# Fitting a nanobody to the loops and helix of a BspA protein

How do you grip a surface that is partly greasy and partly bare backbone? This site on a Helicobacter BspA family leucine-rich repeat surface protein poses that problem. Its loops offer peptide groups for hydrogen bonding, while the neighboring helix mixes hydrophobic side chains with a charged lysine.

Target sequence: MGDIDVSAVTDMGELFERSKRTDFSGIESWDASQVTDVSSMFFRAEFFNTDISKWNVSNVKNMSRMFSWATSFNQPLESWDISKVENMDSMFYGAESFSQMLDSWNLSVEKLKKYFEKHDDF

Starting nanobody: QVQLVESGGGMVQPGGSLRLSCAASGFTFYRYIMSWVRRAPGKGPEWVSTIIELLGQINYADSVKGRFTISRDNAKNTLYLQMNSLKPEDTALYYCAAYSLSDNVEHWGQGTQVTVSS

Modelled complex:
């Protein structure tokens, strides 16, 4: 998927929701710099574990449920600029393999709880 | 099943030291917010210290800063509270608490008594 030009895309919400793909090769190189919404992008994408740590997410506002039930996902996210994100609720709920440190995000305890909290639509 | 068992309490003179242990089973610390909370006679619960593995954060109540140290041994799945320079005001029942980020449930141990008196 590295040949797909996404540089003009602003909304990637639900793009791979419930995907059964086992091969996401090429998305590592996607230009996400114009993206504002990734809500539920990998919700229940059970086999997803591609290294997206180099994505430019600095314009993203909504990451709610992005990796909820992405049960294989375990990639570093500490380099992401989340300063514009307004909603990360349930981002990691059910992400059973996720074990990366988030100390660079400088989170309050209250925000941390919301990222793992069950979403109402589950 | 999450279980928390505190130990290491006892009677100690002012200025003395104790190390409390909380043996945890049924989980690993990564997805938990681990705390020590104490309840002095006739008083409500007082938060003492928290360690959050996922954030690399440790916090202390002002009343214990510089005297108490929270730590853990992930291989033994055990949380510790090293208490130095103990004062009579530190006399309390000390609880280990674990908040699960996986299911949003808080678990408590039974507590271990610390008594600081001459």
């Amino acid at each position: 998927m590295g040949d797909i030009d996404v540089s003009a895309v602003t909304d990637m919400g639900e793009l791979f929701e419930r995907s059964k793909r086992t091969d996401f090769s090429g998305i590592e190189s996607w230009d996400a710099s114009q993206v504002t919404d990734v809500s539920s992008m990998f919700f229940r994408a059970e086999f997803f574990n591609t290294d997206i740590s180099k994505w430019n997410v600095s314009n993203v506002k909504n990451m709610s449920r992005m990796f909820s039930w992405a049960t294989s996902f375990n990639q570093p996210l500490e380099s992401w600029d989340i300063s514009k994100v307004e909603n990360m609720d349930s981002m990691f709920y059910g992400a059973e393999s996720f074990s990366q440190m988030l100390d660079s995000w400088n989170l309050s305890v209250e925000k941390l709880k919301k990222y793992f909290e069950k979403h109402d639509d589950f | 099943q999450v279980q928390l068992v505190e130990s290491g309490g006892g009677m100690v003179q002012p200025g003395g030291s104790l190390r409390l242990s909380c043996a945890a089973s049924g989980f690993t610390f990564y997805r938990y917010i681990m705390s020590w909370v104490r309840r002095a006679p006739g008083k409500g619960p007082e938060w003492v210290s928290t360690i959050i593995e996922l954030l690399g954060q440790i916090n202390y109540a002002d009343s214990v800063k510089g005297r108490f140290t929270i730590s853990r041994d992930n291989a033994k799945n055990t949380l510790y509270l090293q208490m130095n320079s103990l004062k009579p005001e530190d006399t309390a029942l000390y609880y280990c608490a674990a908040y699960s980020l996986s299911d949003n449930v808080e678990h408590w141990g039974q507590g271990t008594q610390v008594t600081v008196s001459s």

Residues are numbered sequentially along each chain, with no antibody scheme. All structures and binding effects here are computed, not measured, and may be mistaken. Each candidate is made from and compared with the working design, the best one so far.

## Contacts from CDR1 and CDR3

Q: Would the R31Y variant be a stronger or a weaker candidate for binding the target?

A: Weaker, the prediction suggests. The binder's Arg31 hydrogen-bonds to the target backbone at Ala95 and Phe98, whereas the tyrosine variant has no reliable pose. A stiff ring probably cannot reproduce arginine's reach and multiple hydrogen-bond donors.

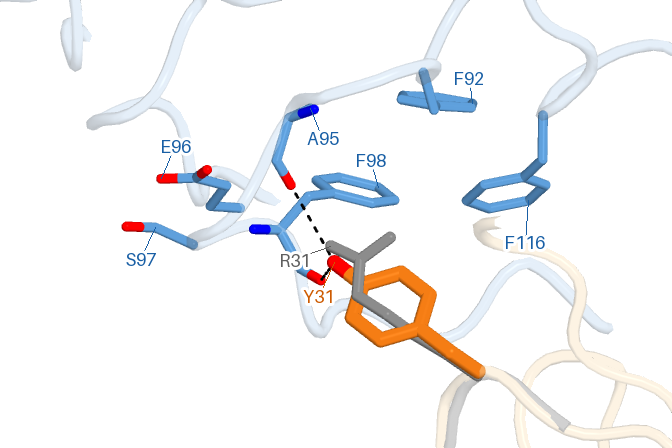
R31Y, with the old side chain gray, the new one orange and target residues, including Ala95 and Phe98, blue. Here and below, any dashes link polar atoms that lie close in one sampled model; the text goes by what most predictions agree on, which may be fewer bonds.

Q: True or false: Y99Q would outperform the working design in binding the target.

A: False, it is predicted to underperform. The binder's Tyr99 lies against target Lys113, and with glutamine the placement becomes uncertain. The ring may give lysine's long chain a broad face to rest on.

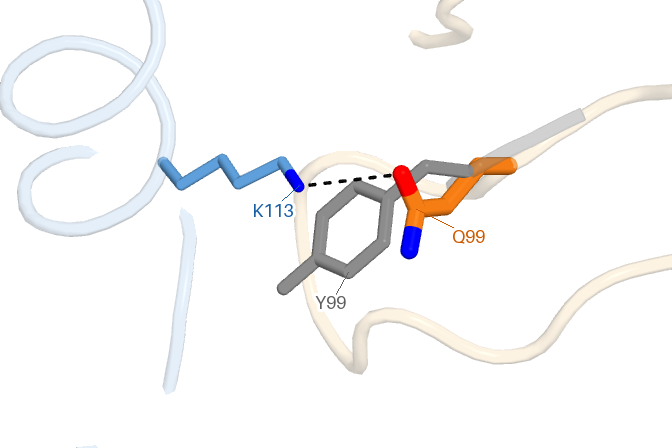
Y99Q beside target Lys113.

Q: What is the expected binding outcome of L101Y?

A: Probably diminished binding. The binder's Leu101 nestles against target Leu112 and Phe116. Tyrosine yields no dependable pose, perhaps being too large or polar for this patch.

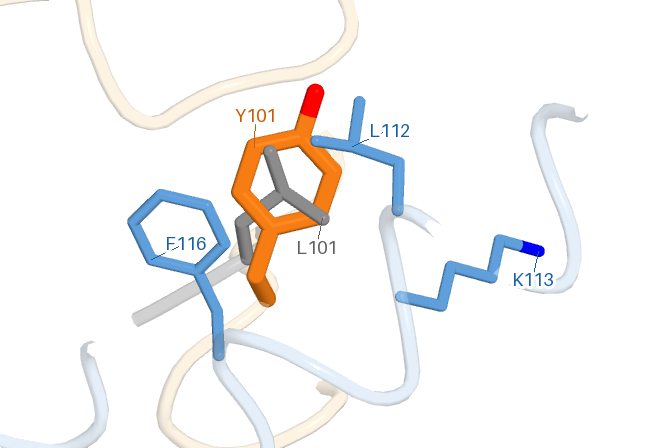
L101Y with target Leu112, Lys113 and Phe116.

Q: Would I52T+L101P make a stronger or a weaker candidate?

A: Weaker, by prediction. The binder's Ile52 only grazes target Val109 and Leu112, while its Leu101 covers Leu112 and Phe116. The double mutant cannot be placed with confidence, and neither mutation can be blamed alone.

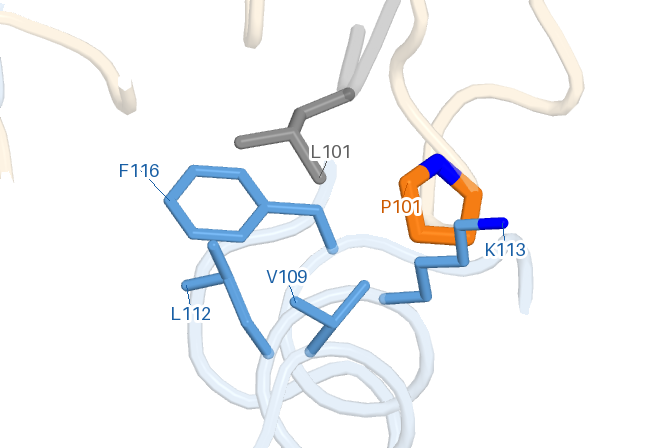
L101P laid onto the earlier design's pose, near target Leu112 and Phe116.

## CDR2 and the surrounding tyrosines

Q: True or false: L54M would outperform the working design.

A: True, it is predicted to bind better and becomes the working design. Like leucine, the binder's Met54 makes a backbone-to-backbone hydrogen bond with target Leu102 and touches both Leu102 and Phe116. These unchanged contacts do not explain the gain, though flexible methionine may fit more comfortably.

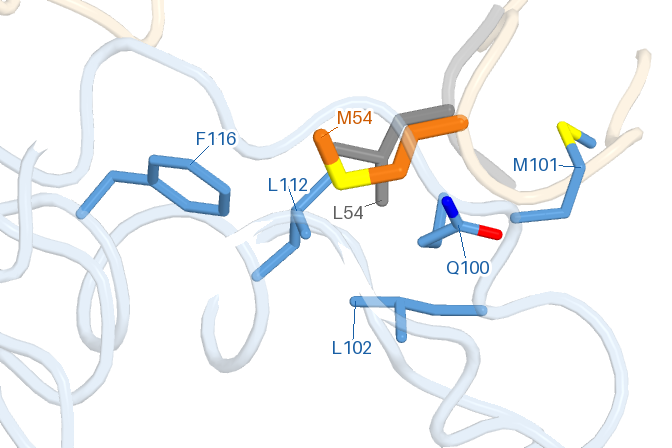
L54M among target Met101, Leu102 and Phe116.

Q: What is the expected binding outcome of I52L+E53T?

A: Probably much diminished binding. In the working design, Ile52 rests on target Val109 and Glu53 brushes target Met101. No trustworthy pose remains after the pair, whose effects this candidate cannot separate.

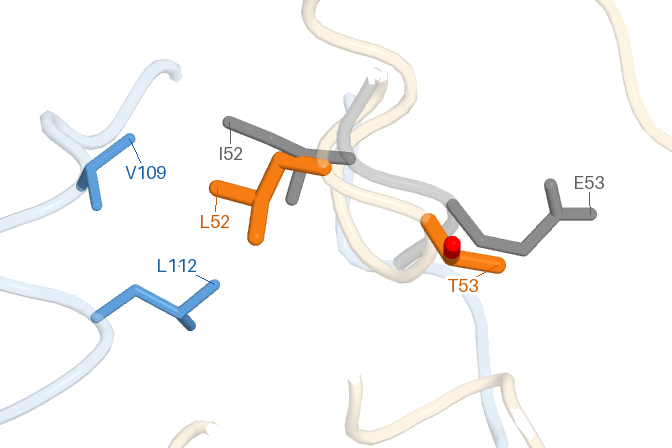
I52L+E53T with target Val109 and Leu112.

Q: Would Y99F make a stronger or a weaker candidate?

A: Far weaker, as modelled. Phenylalanine retains the ring that meets target Lys113, yet the pose becomes uncertain. Tyrosine's hydroxyl therefore seems important, possibly because it suits these charged surroundings.

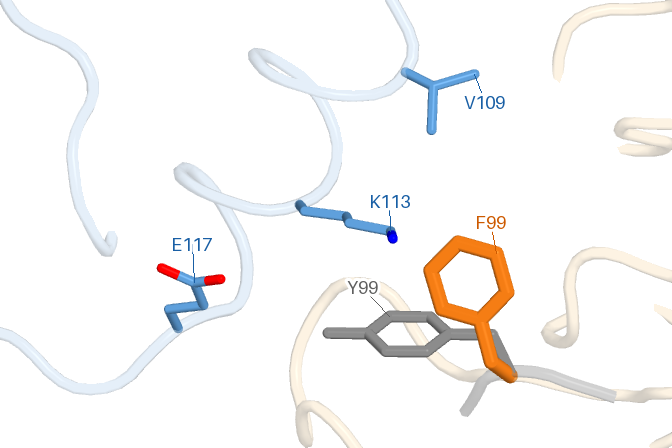
Y99F laid onto the earlier design's pose, near target Lys113 and Glu117.

Q: True or false: Y30A+L55V would outperform the working design.

A: False, it is predicted to fall far short. The binder's Tyr30 touches target Ser99 and Gln100 and hydrogen-bonds to the latter's backbone, while alanine makes no consistent contact. Binder Val55 keeps leucine's target partners, Leu102, Leu107 and Leu112, and binder Met54 gains target Phe98 and Ser99. Losing the tyrosine is a plausible cause, but it is not tested alone.

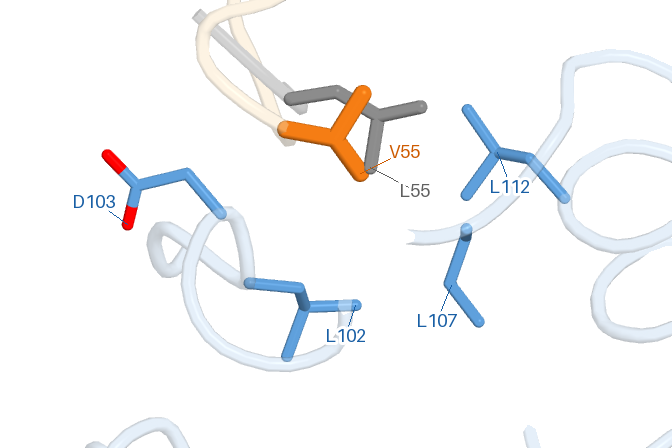
L55V with target Leu102, Leu107 and Leu112.

Q: What is the expected binding outcome of M54V?

A: Probably diminished binding. Valine keeps the backbone bond and packing with target Leu102 but trades Phe116 for Leu112. Binder Tyr30 and Arg31 pick up target Phe116, and binder Asn104 gains a hydrogen bond to target Glu117. However, the binder's Ile33, Leu55 and Gln57 lose their respective links to target Lys113, Leu102 and Leu107, suggesting that the shorter side chain shifts the whole fit.

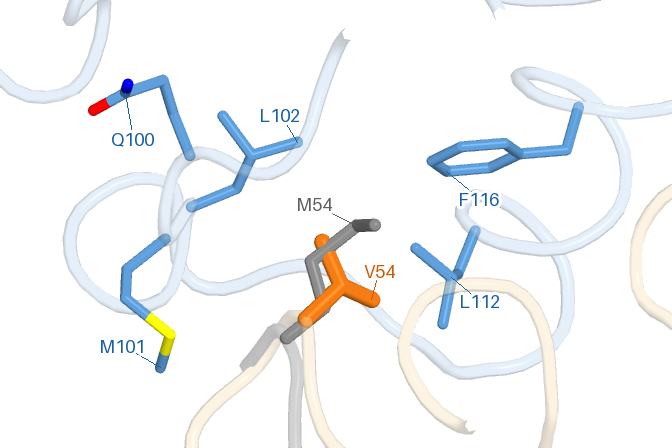
M54V among target Leu102, Leu112 and Phe116.

Q: Would Y99D make a stronger or a weaker candidate?

A: Far weaker, according to the prediction. Aspartate might look like a salt-bridge partner for target Lys113, but no convincing pose emerges. A short acid apparently cannot replace tyrosine's packing.

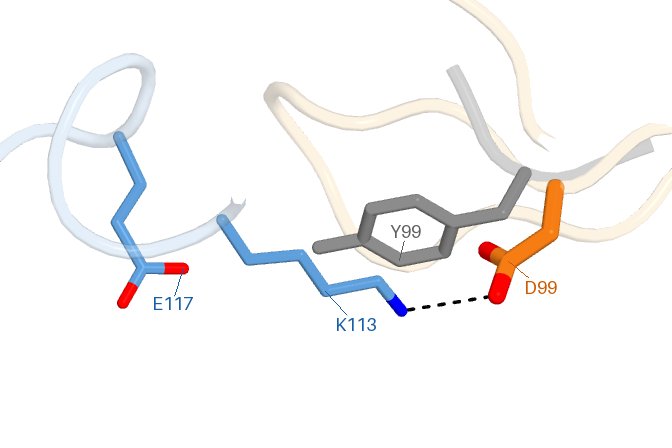
Y99D with target Lys113 and Glu117.

## Along the target's loop backbone

Q: True or false: Q57W would outperform the working design.

A: False, it is expected to underperform. The binder's Gln57 hydrogen-bonds to the backbone of target Leu107, whereas tryptophan leans on target Val109. The new hydrophobic contact seems not to repay the lost bond.

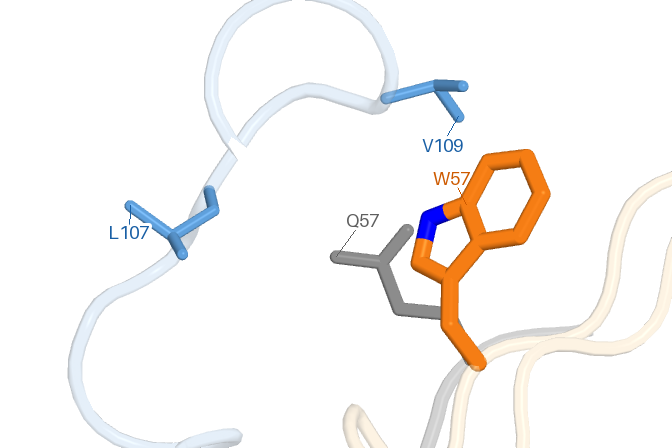
Q57W with target Leu107 and Val109.

Q: What is the expected binding outcome of Y30R+G56A?

A: Probably improved binding, and both mutations join Met54 in the working design. Arginine moves binder position 30's hydrogen bond from the backbone of target Gln100 to that of Ser99, and lies along Ser99 and Met101. Binder Ala56 rests on target Asp103, which glycine only skims. Elsewhere, binder Met54 adds target Phe98 and Ser99, and binder Tyr99 hydrogen-bonds to target Glu117. Either mutation, or both, could be responsible.

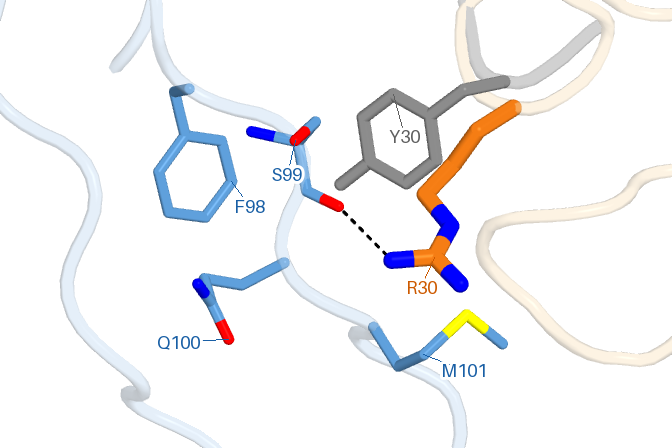
Y30R beside target Ser99, Gln100 and Met101.

## Around the target helix

Q: Would I52L alone make a stronger or a weaker candidate?

A: Far weaker, as computed. The binder's Ile52 touches target Val109, but leucine gives no reliable pose. The two are isomers, so the position of the branch probably matters.

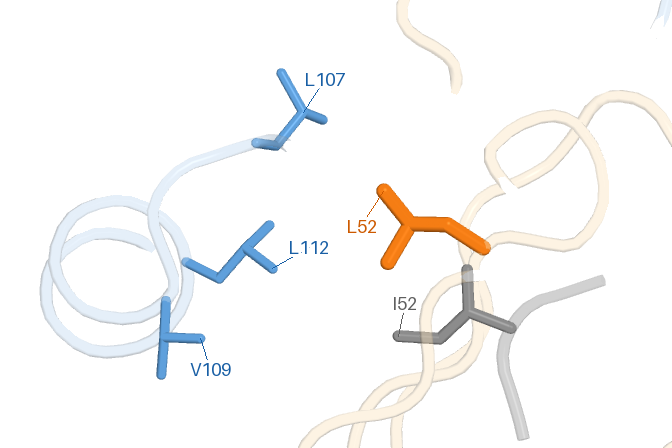
I52L with target Leu107, Val109 and Leu112.

Q: True or false: I33Y would outperform the working design.

A: False, predicted binding is far worse. The binder's Ile33 sits against target Val109, Leu112 and Lys113. Tyrosine leaves the placement unresolved, perhaps because its ring crowds the helix.

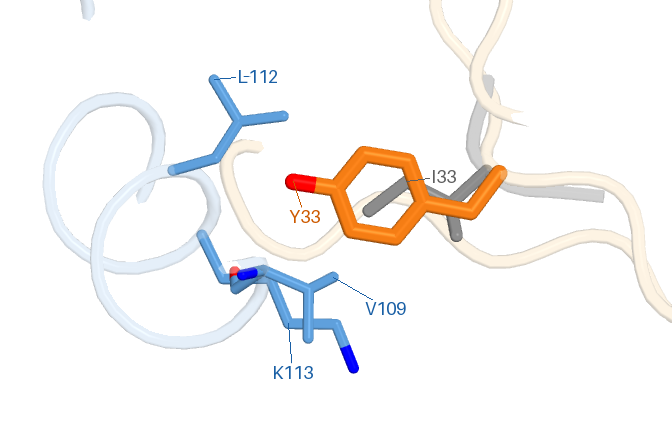
I33Y laid onto the earlier design's pose, with target Val109, Leu112 and Lys113.

Q: What is the expected binding outcome of E53K+Y99H?

A: Probably greatly diminished binding. Beforehand, binder Glu53 grazes target Met101 and binder Tyr99 engages target Lys113 and Glu117. The variant adopts a different pose, in which its Lys53 bonds to the backbone of target Gly13 and touches Leu15, and its His99 meets target Ile4. The move cannot be assigned to either mutation.

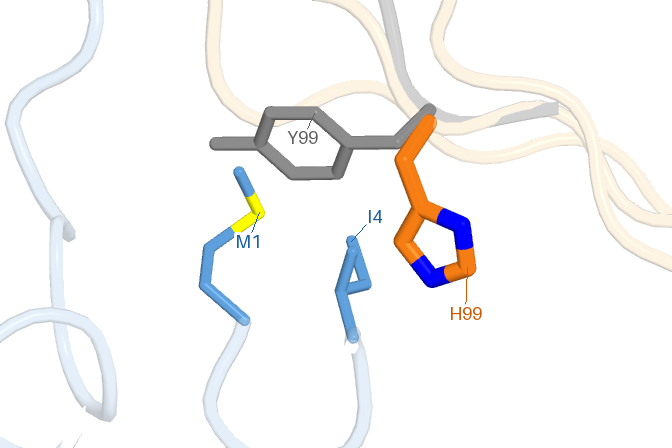
Y99H with the old binder laid onto the new pose, near target Met1 and Ile4.

Q: Would M54R+Y99E make a stronger or a weaker candidate?

A: Far weaker, the prediction says. Binder Met54 contacts target Phe98, Ser99, Leu102 and Phe116, and binder Tyr99 contacts target Lys113 and Glu117. The variant has no clear pose. Arginine in a greasy patch and glutamate near another acid could each be costly.

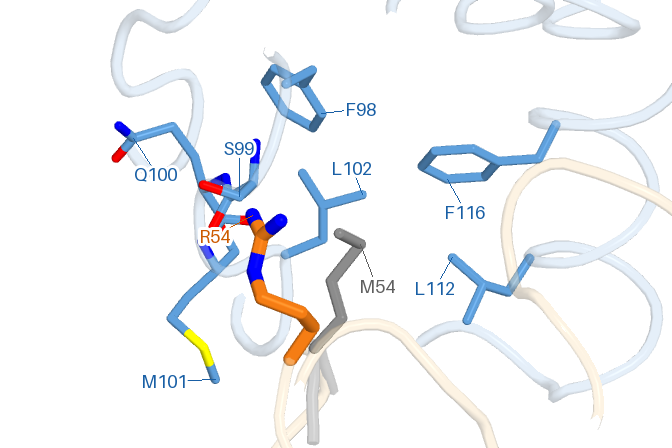
M54R laid onto the earlier design's pose, among target Phe98, Leu102 and Phe116.

Q: True or false: M54W would outperform the working design.

A: False, it is expected to do far worse, and it cannot be placed reliably. Tryptophan is hydrophobic, but probably too bulky and rigid for methionine's space among target Phe98, Leu102 and Phe116.

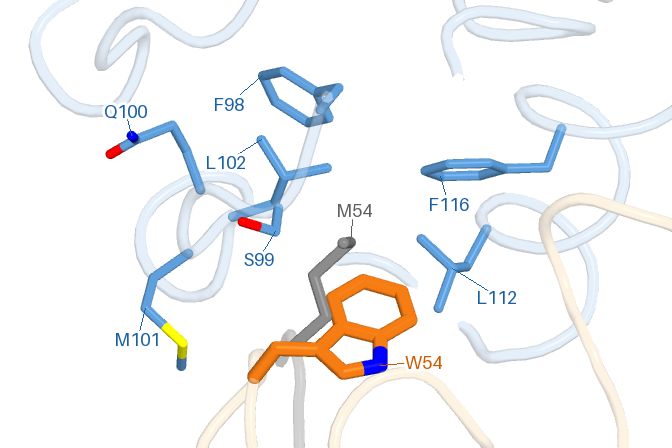
M54W laid onto the earlier design's pose, with target Phe98, Leu102 and Phe116.

Q: What is the expected binding outcome of I52V?

A: Probably improved binding, so the mutation is kept. Where isoleucine presses on target Val109, valine only brushes Val109 and Leu112, and binder Asn104 loses its contact with target Glu117. These losses do not explain the gain. Valine may ease crowding while keeping isoleucine's branch near the backbone, which leucine lacks.

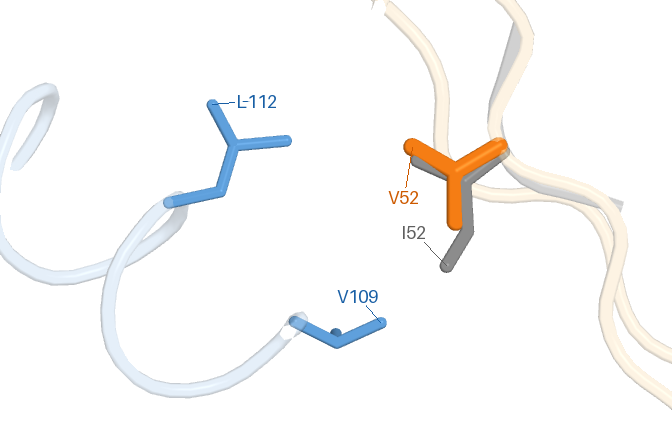
I52V with target Val109 and Leu112.

## The whole interface

The best design overall carries Y30R+I52V+L54M+G56A. It is predicted to bind far better than the start, with a confidently modelled interface.

Final sequence: QVQLVESGGGMVQPGGSLRLSCAASGFTFRRYIMSWVRRAPGKGPEWVSTIVEMLAQINYADSVKGRFTISRDNAKNTLYLQMNSLKPEDTALYYCAAYSLSDNVEHWGQGTQVTVSS

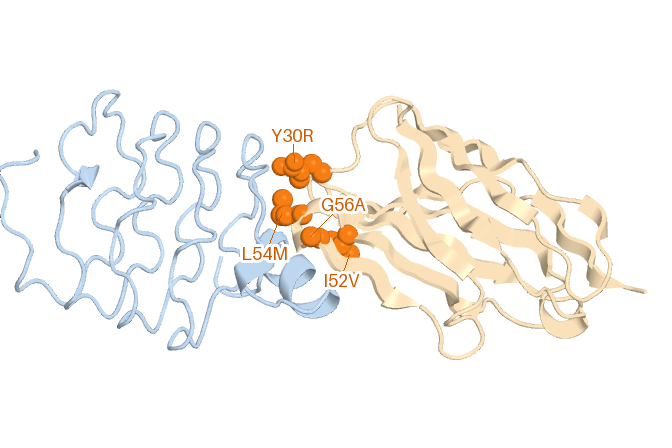
The final complex, with the target pale blue, the binder pale orange and side chains that differ from the start as orange spheres.

Against the target's hydrophobic patch, the predictions favor moderately sized nonpolar side chains. Flexible Met54 on the binder spans target Phe98, Leu102 and Phe116, supported by binder Leu55 and Leu101 around target Leu112 and binder Ile33 on the helix. At binder position 52, small, beta-branched valine fares best of those tried.

Along the loops, they favor long polar side chains that reach the target backbone: the binder's Arg31 and Gln57, plus Arg30, whose benefit is seen only together with Ala56. Facing target Lys113, binder position 99 appears to need tyrosine, with both its ring and its hydroxyl.

The predictions argue against aromatic replacements at binder positions 31, 33, 54, 57 and 101, leucine at 52, valine at 54, and replacing Tyr99 with an acid just because a lysine is nearby.